# Side-chain replacements in a minibinder against YmcA

A methionine on a loop near the target's N-terminus marks one end of an otherwise largely helical site. The target is the cell fate regulator YmcA from Loigolactobacillus, and the binder has 69 residues.

Target sequence: MVEKSLMDQATRAALDHLVTLIQQDENIQNYQNIAAQVQGNQALDQLQADLKTTQKLIVNDQHYGKPKLAAQATKQADALKSQLEHHPLTQAYRNALSDANELITQITERLETTVNDDIQKEG

Starting binder: SPKISSKIAAEVDPIVSLILIQARKNGGPGDARYRRRRVRRILRRFYRRIARRYRYFDDDLDDLDDDDF

Modelled complex:
């Protein structure tokens, strides 16, 4: 007999309903709204790209024993980090991400605690 | 800190009941370790679905950490 799936239809339908409730949650919707504003923001994309490039210069300059160039690149990287951290969307994005992740964690921890409690009662 | 809604909290117990019933149907009766392993596999698949849908993981801006090397 071919096994259809790990989850039967009733279990899958119940988990689908939970996903629907999560999508309706205001913290999830707030995260998705802010994430959309961050995605495709050209100024943030450029700052992140410039930072990555500059960090690679630090590694290369250190590797080839060029401490003055490494120090210059480090100063530039610090300035780029400051610009990125002070961008208005950066703080909003991090707060919204933290809230959304905490909500998902609370849901997953409740599921696991309830399973563990129910299994313990039978054991 | 956000708190789960009463709607979400009310759905957890029925979901757990369904998962446990399924674990008994597809495995040996009475072994808590077997049921826990099967439940964990079901929940892991669900968590992977959640991560894909909501990008519940890495902060794209964590690349500011000095430990990137």
């Amino acid at each position: 007999m071919v096994e259809k799936s790990l989850m039967d239809q009733a279990t899958r339908a119940a988990l689908d309903h939970l996903v629907t409730l999560i999508q309706q949650d205001e913290n999830i919707q707030n995260y998705q709204n802010i994430a959309a504003q961050v995605q495709g923001n050209q100024a943030l994309d450029q700052l992140q790209a410039d930072l990555k490039t500059t960090q690679k210069l630090i590694v290369n300059d250190q590797h080839y024993g060029k401490p003055k160039l490494a120090a210059q690149a480090t100063k530039q990287a610090d300035a780029l980090k400051s610009q990125l951290e002070h961008h208005p969307l950066t703080q909003a994005y991090r707060n919204a991400l933290s809230d959304a992740n905490e909500l998902i964690t609370q849901i997953t921890e409740r599921l696991e605690t309830t399973v563990n409690d129910d299994i313990q009662k039978e054991g | 800190s956000p708190k789960i809604s009463s709607k979400i909290a009310a759905e957890v117990d029925p979901i757990v009941s369904l998962i446990l019933i399924q674990a008994r149907k597809n495995g040996g009766p009475g072994d808590a370790r077997y049921r826990r392993r099967r439940v964990r596999r079901i929940l892991r698949r669900f968590y992977r679905r959640i991560a894909r849908r909501y990008r519940y993981f890495d902060d794209d801006l964590d690349d500011l950490d000095d430990d990137d090397f």

All structures and outcomes here come from computation rather than measurement. Each mutant is compared with the template, the best design up to that point. Residues belong to the binder unless assigned to the target.

## Leucine in place of Val16, lysine in place of Ala32, asparagine in place of Tyr56

In this mutant, predicted recognition of the target is far poorer than in the template. Val16 originally rests against target Thr114 and Val115, and Tyr56 against target Asn101 and Ile104, while Ala32 has no stable partner. The mutant cannot be placed reliably, so the cause remains open.

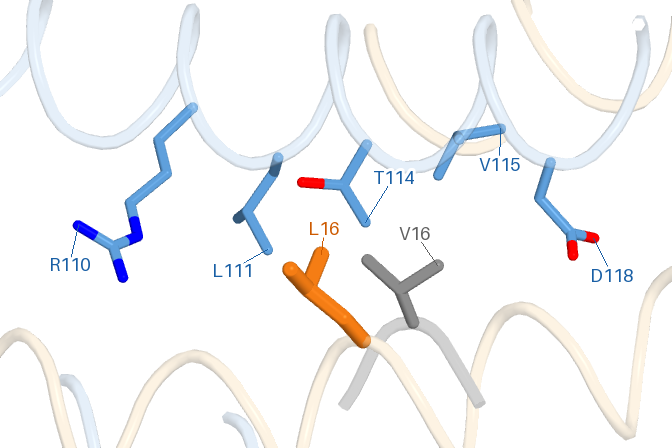
Leucine (orange) in place of Val16 (gray), with target residues including Thr114 and Val115 in blue. The close-ups each come from a single predicted structure, whose polar contacts are dashed; the description keeps to bonds found in a majority of the models.

## Alanine in place of Leu18, phenylalanine in place of Tyr54

This pair is predicted to help binding. Leu18 touches target Ala10, whereas Ala18 forms a backbone hydrogen bond to target Thr11. Phe54 gives up hydrogen bonds to target Gln23 but adds target Val19 to its packing, suggesting that this patch suits a nonpolar ring. Both replacements enter the template.

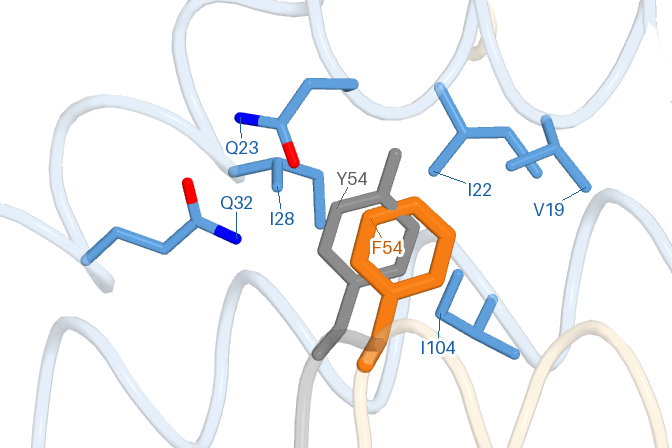
Phenylalanine in place of Tyr54, with target Val19, Ile22, Gln23 and Ile28.

## Glutamine in place of Arg49, phenylalanine in place of Leu61

For these replacements, the model expects binding to hold. Gln49 keeps arginine's contact with target Leu15. Phe61 retains target Thr90 and Tyr93 and adds target Val38 and Gln48, but the wider contact brings no evident gain, and the template stays.

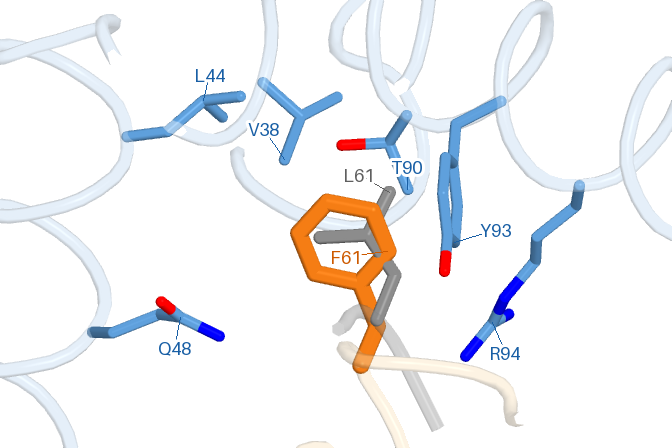
Phenylalanine in place of Leu61, with target Val38, Gln48, Thr90 and Tyr93.

## Valine in place of Ile8, isoleucine in place of Leu20

Once these are introduced, the modelled interaction weakens sharply. Val8 no longer reaches target Ile22, and Ile20 loses target Ile119. A salt bridge from Asp65 to target Arg94 also disappears. Both replacements preserve hydrophobicity, so side-chain length and shape probably matter.

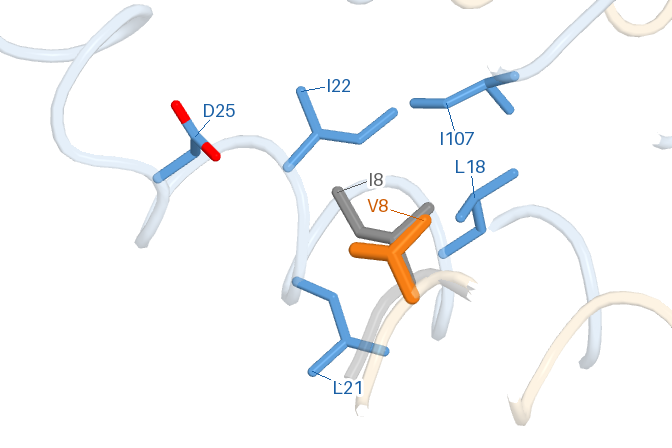
Valine in place of Ile8, with target Leu21, Ile22 and Ile107.

## Glutamine in place of Asp13, lysine in place of Asp60

This mutant is expected to grip about as tightly as the template. Asp13 only grazes target Thr114, while Gln13 hydrogen-bonds to target Asp118. Lys60 loses a backbone hydrogen bond to target Gln48 but gains packing against target Tyr93. Neither replacement is kept.

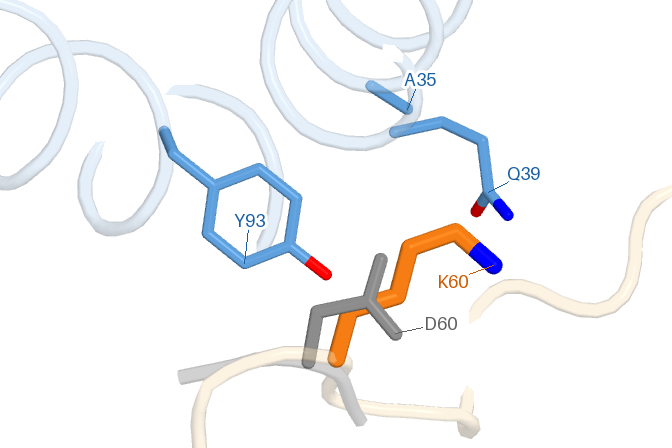
Lysine in place of Asp60, with target Ala35, Gln39 and Tyr93.

## Alanine in place of Val39, methionine in place of Phe57

On this prediction, binding would be little different. Contacts fade between position 39 and target Val115 and Ile119, and between position 57 and target Asn101. Leu43 picks up target Leu111 and Glu112, which may compensate. The template is unchanged.

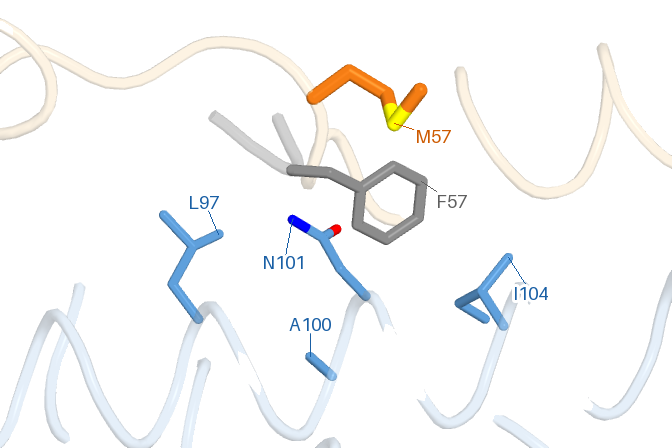
Methionine in place of Phe57, with target Ala100, Asn101 and Ile104.

## Glutamine in place of Glu11, arginine in place of Leu20, alanine in place of Leu61

In this mutant, computed recognition improves over the template. Gln11 keeps the hydrogen bond to target His17 and adds one to the backbone of target Ala14, plausibly because an amide can donate where a carboxylate cannot. Arg20 leaves target Ile119 and forms a salt bridge with target Asp118. Ala61 loses target Thr90 and Tyr93. All three are carried forward, their separate contributions unresolved.

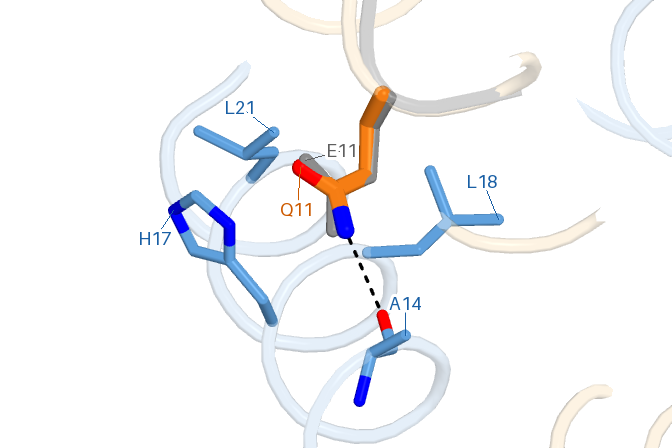
Glutamine in place of Glu11, with target Ala14, His17, Leu18 and Leu21.

## Phenylalanine in place of Gln11, glutamate in place of Arg45

This pair hurts predicted binding. Phe11 covers the same patch as glutamine but cannot make its hydrogen bonds to target Ala14 and His17. Glu45 still lies against target Leu6 and Met7 and removes a positive charge near target Arg12. The lost bonds may outweigh that relief.

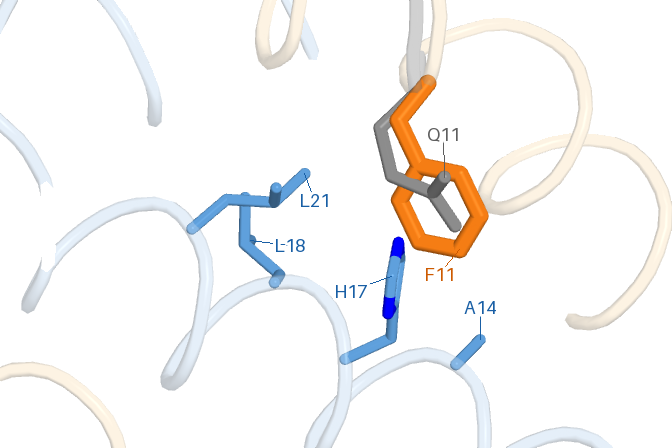
Phenylalanine in place of Gln11, with target Ala14, His17, Leu18 and Leu21.

## Leucine in place of Ile42, tyrosine in place of Phe54

Here the model expects binding to fall. Leu42 retains target Leu6 and Met7. Tyr54 regains a hydrogen bond to target Gln23 but loses the ring's packing, including that with target Val19, Ile22 and Ile28. This fits a preference for phenylalanine, although Leu42 may share responsibility.

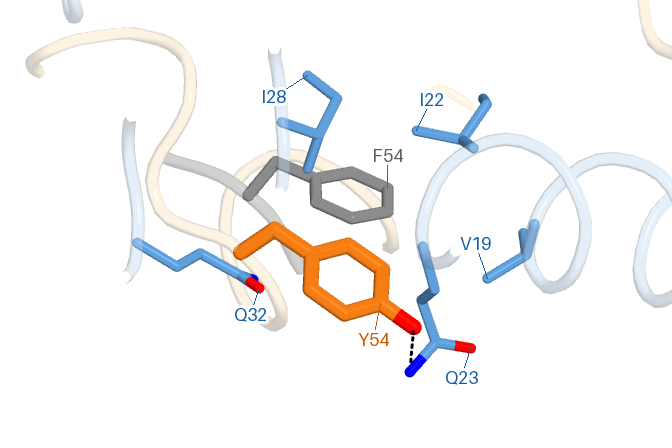
Tyrosine in place of Phe54, with target Val19, Ile22, Gln23 and Ile28.

## Phenylalanine in place of Arg40, leucine in place of Ile42

Once both are introduced, the predicted interaction weakens. Phe40 trades a salt bridge with target Glu112 for contact with target Val115, Asn116 and Ile119. Leu42 now only brushes target Leu6 and Met7. The new aromatic packing apparently fails to offset these losses.

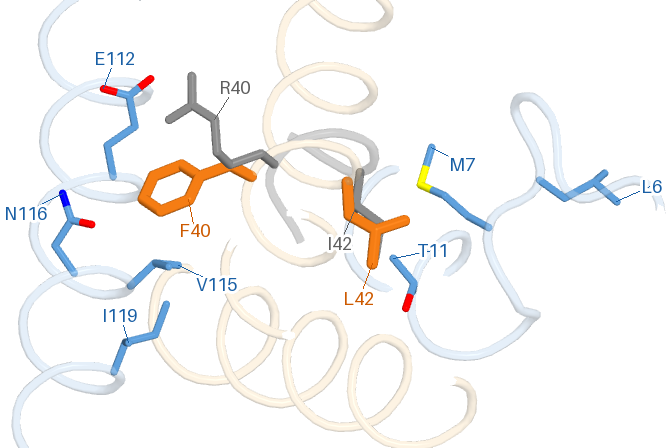
Phenylalanine in place of Arg40 and leucine in place of Ile42, with target Leu6, Met7, Glu112 and Val115.

## Methionine in place of Ile42, glutamate in place of Arg49, glutamine in place of Asp65

With these made, the binder is expected to grip more loosely than the template. Met42 preserves the contacts with target Leu6 and Met7, and position 65 remains marginal. Glu49 pairs with target Arg12, but arginine's salt bridge to target Asp16 gives way to two neighboring negative charges, a plausible penalty.

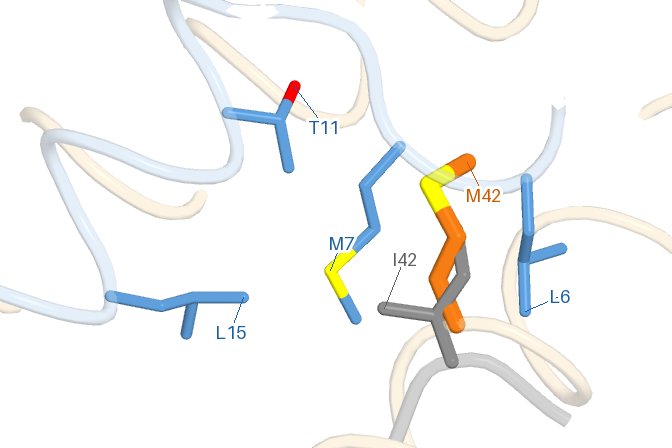
Methionine in place of Ile42, with target Leu6, Met7, Thr11 and Leu15.

## Glutamine in place of Ser1, lysine in place of Ser5

On this prediction, the pair would make binding weaker. Position 1 has no stable partner in either form. Ser5 skims target Asp25, whereas Lys5 forms a salt bridge with target Glu26. These contacts do not explain the decline.

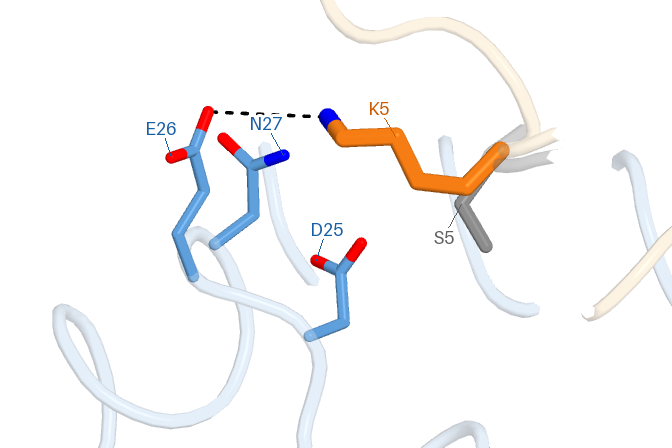
Lysine in place of Ser5, with target Asp25, Glu26 and Asn27.

## Lysine in place of Arg38, glycine in place of Phe46

In this mutant, modelled recognition is poorer than in the template. Lys38 loses arginine's hold on target Ser5 and Leu6. Phe46 sits among target Leu15, Leu18, Val19 and Leu111, and glycine keeps almost none of that contact, probably leaving a cavity and perhaps loosening the binder's helix.

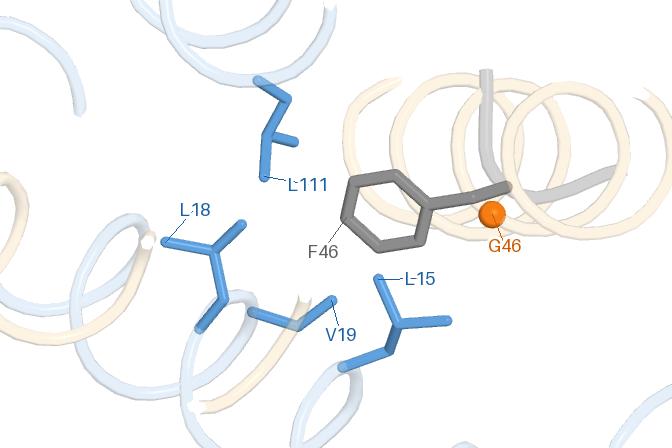
Glycine in place of Phe46, with target Leu15, Leu18, Val19 and Leu111.

## Serine in place of Ala18, phenylalanine in place of Arg41

These replacements hurt predicted binding severely. Ser18 makes additional hydrogen bonding to target Thr11, and Phe41 touches target Leu6 as arginine does. Nearby, however, Ile42 loses target Leu6 and Met7, and Arg38 loses its bond to target Ser5. Disruption along this target loop may account for the drop.

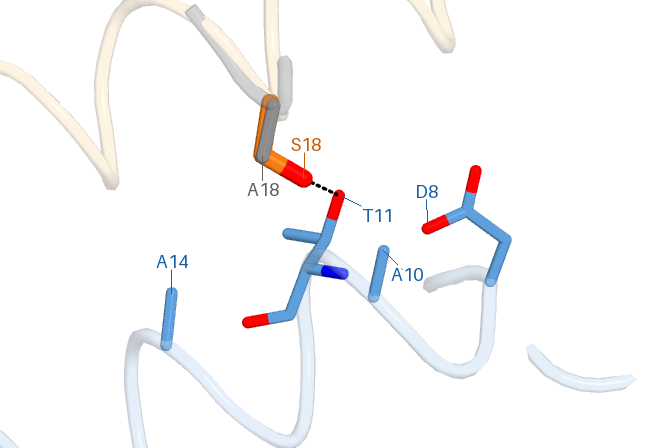
Serine in place of Ala18, with target Ala10, Thr11 and Ala14.

## Isoleucine in place of Val16, valine in place of Ile42, threonine in place of Leu43

For this combination, the model expects binding to fall. Ile16 keeps valine's partners, but Val42 moves from target Leu6 and Met7 to target Leu15, and Thr43 from target Leu111 and Val115 to target Thr108. The binder shifts and loses hydrogen bonds to target Thr11 and His17, possibly because the smaller side chains seat it differently.

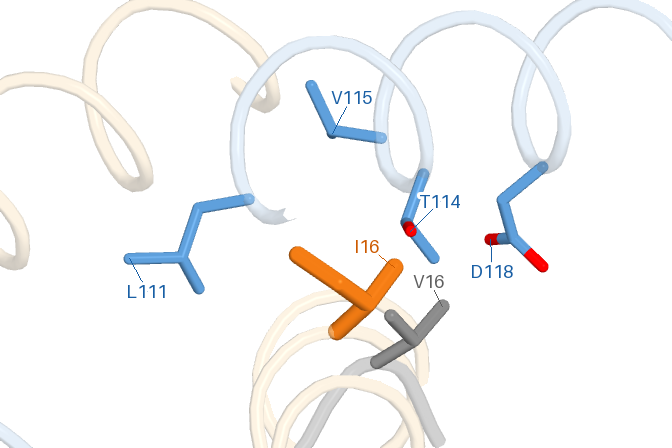
Isoleucine in place of Val16, with target Thr114, Val115 and Asp118.

## Alanine in place of Ile8, lysine in place of Arg24

Once these are introduced, the computed interaction weakens greatly. Lys24 preserves the salt bridge to target Glu122. Ile8 nestles among target Leu18, Leu21, Ile22 and Ile107, whereas alanine scarcely reaches the two leucines. Together with the Val8 mutant, this suggests a pocket that needs filling.

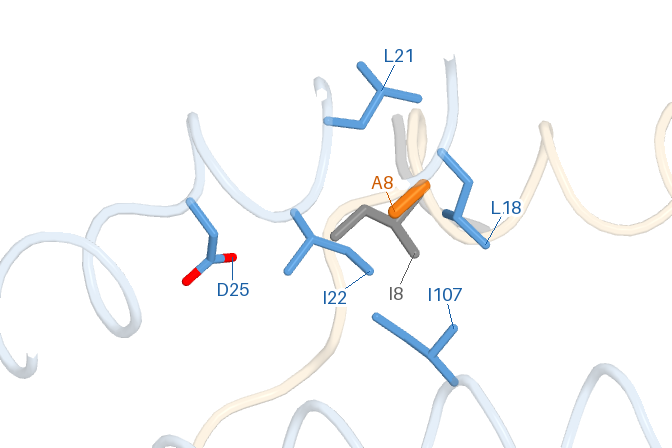
Alanine in place of Ile8, with target Leu18, Leu21, Ile22 and Ile107.

## Arginine in place of Gln11, phenylalanine in place of Lys25, methionine in place of Phe54

This mutant is predicted to grip far more loosely than the template. The replacements remove the amide bonded to target Ala14 and His17, a lysine grazing target Asp8, and the ring beside target Ile22 and Ile28. No reliable complex emerges, so the new contacts are unknown.

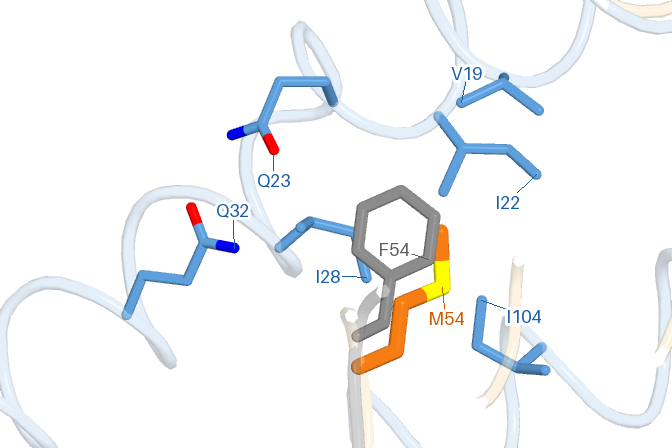
Methionine in place of Phe54, laid onto the template's pose, with target Val19, Ile22 and Ile28.

## Glutamate in place of Ser1, lysine in place of Arg49

On this prediction, binding would be much the same. Unlike serine, Glu1 hydrogen-bonds to target Gln106, though it approaches the like charge of target Glu102. Lys49 loses target Val19 but keeps the salt bridge to target Asp16, suggesting that either positive side chain serves. Neither replacement is adopted.

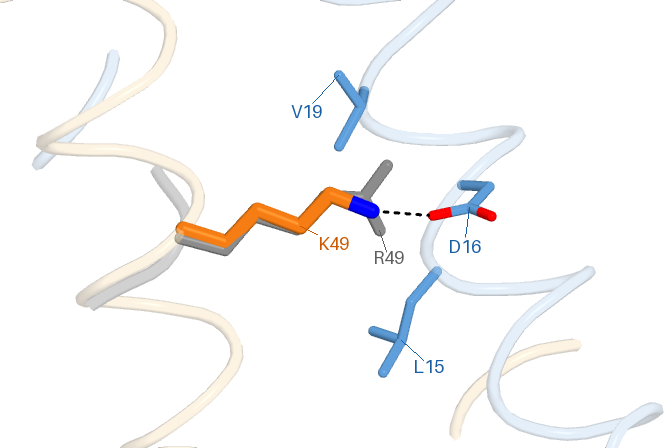
Lysine in place of Arg49, with target Leu15, Asp16 and Val19.

## Arginine in place of Lys3, tyrosine in place of Phe46, tyrosine in place of Asp68

In this mutant, predicted recognition is poorer than in the template. Position 3 stays peripheral, and Tyr68 newly reaches target Leu51 and Leu84. Tyr46 hydrogen-bonds to target Leu15 and Asp16 but leaves target Leu18 and Leu111, so its hydroxyl may draw the ring out of its hydrophobic seat.

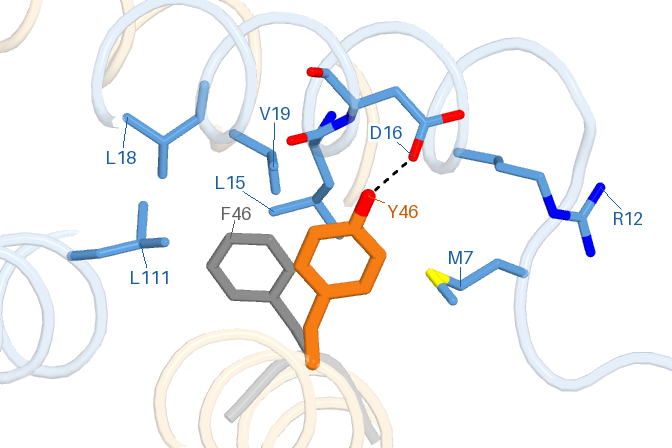
Tyrosine in place of Phe46, with target Leu15, Asp16, Leu18 and Leu111.

## The resulting design and the target's preferences

The best design overall has glutamine in place of Glu11, alanine in place of Leu18, arginine in place of Leu20, phenylalanine in place of Tyr54 and alanine in place of Leu61. It ranks above the starting binder, and its interface is predicted with confidence.

Final binder: SPKISSKIAAQVDPIVSAIRIQARKNGGPGDARYRRRRVRRILRRFYRRIARRFRYFDDDADDLDDDDF

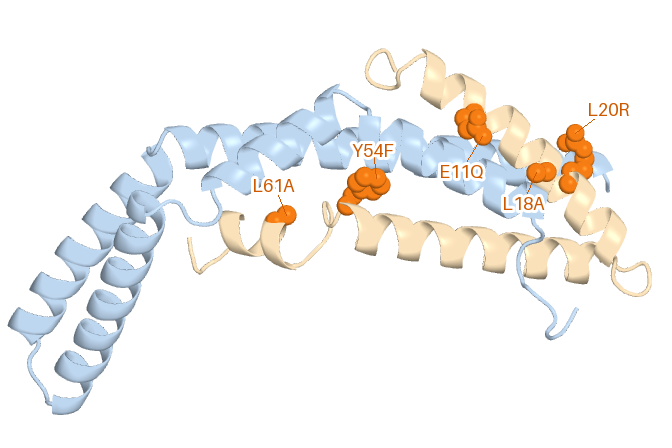
The final complex, with the target pale blue, the binder pale orange and side chains that differ from the start as orange spheres.

Because every mutant combines replacements, preferences at single positions are inferences. The predictions favor a hydrophobic core built on Ile8, Phe46 and Phe54, which together cover target Leu15, Leu18, Val19, Leu21, Ile22, Ile28, Ile107 and Leu111. They also favor keeping Ile42 against target Leu6 and Met7, with Arg38 alongside.

Around that core, they favor an amide at position 11 for target Ala14 and His17, alanine at 18 beside target Thr11, and arginines at 20 and 40 facing target Asp118 and Glu112. Position 49 tolerates arginine, lysine or glutamine, and bulk at 61 appears dispensable.

The predictions disfavor mutants that shorten Ile8, replace Ile42, remove or hydroxylate the rings at 46 and 54, or put a negative charge beside target Asp16. Extra hydrogen bonds do not appear to repay the loss of core packing.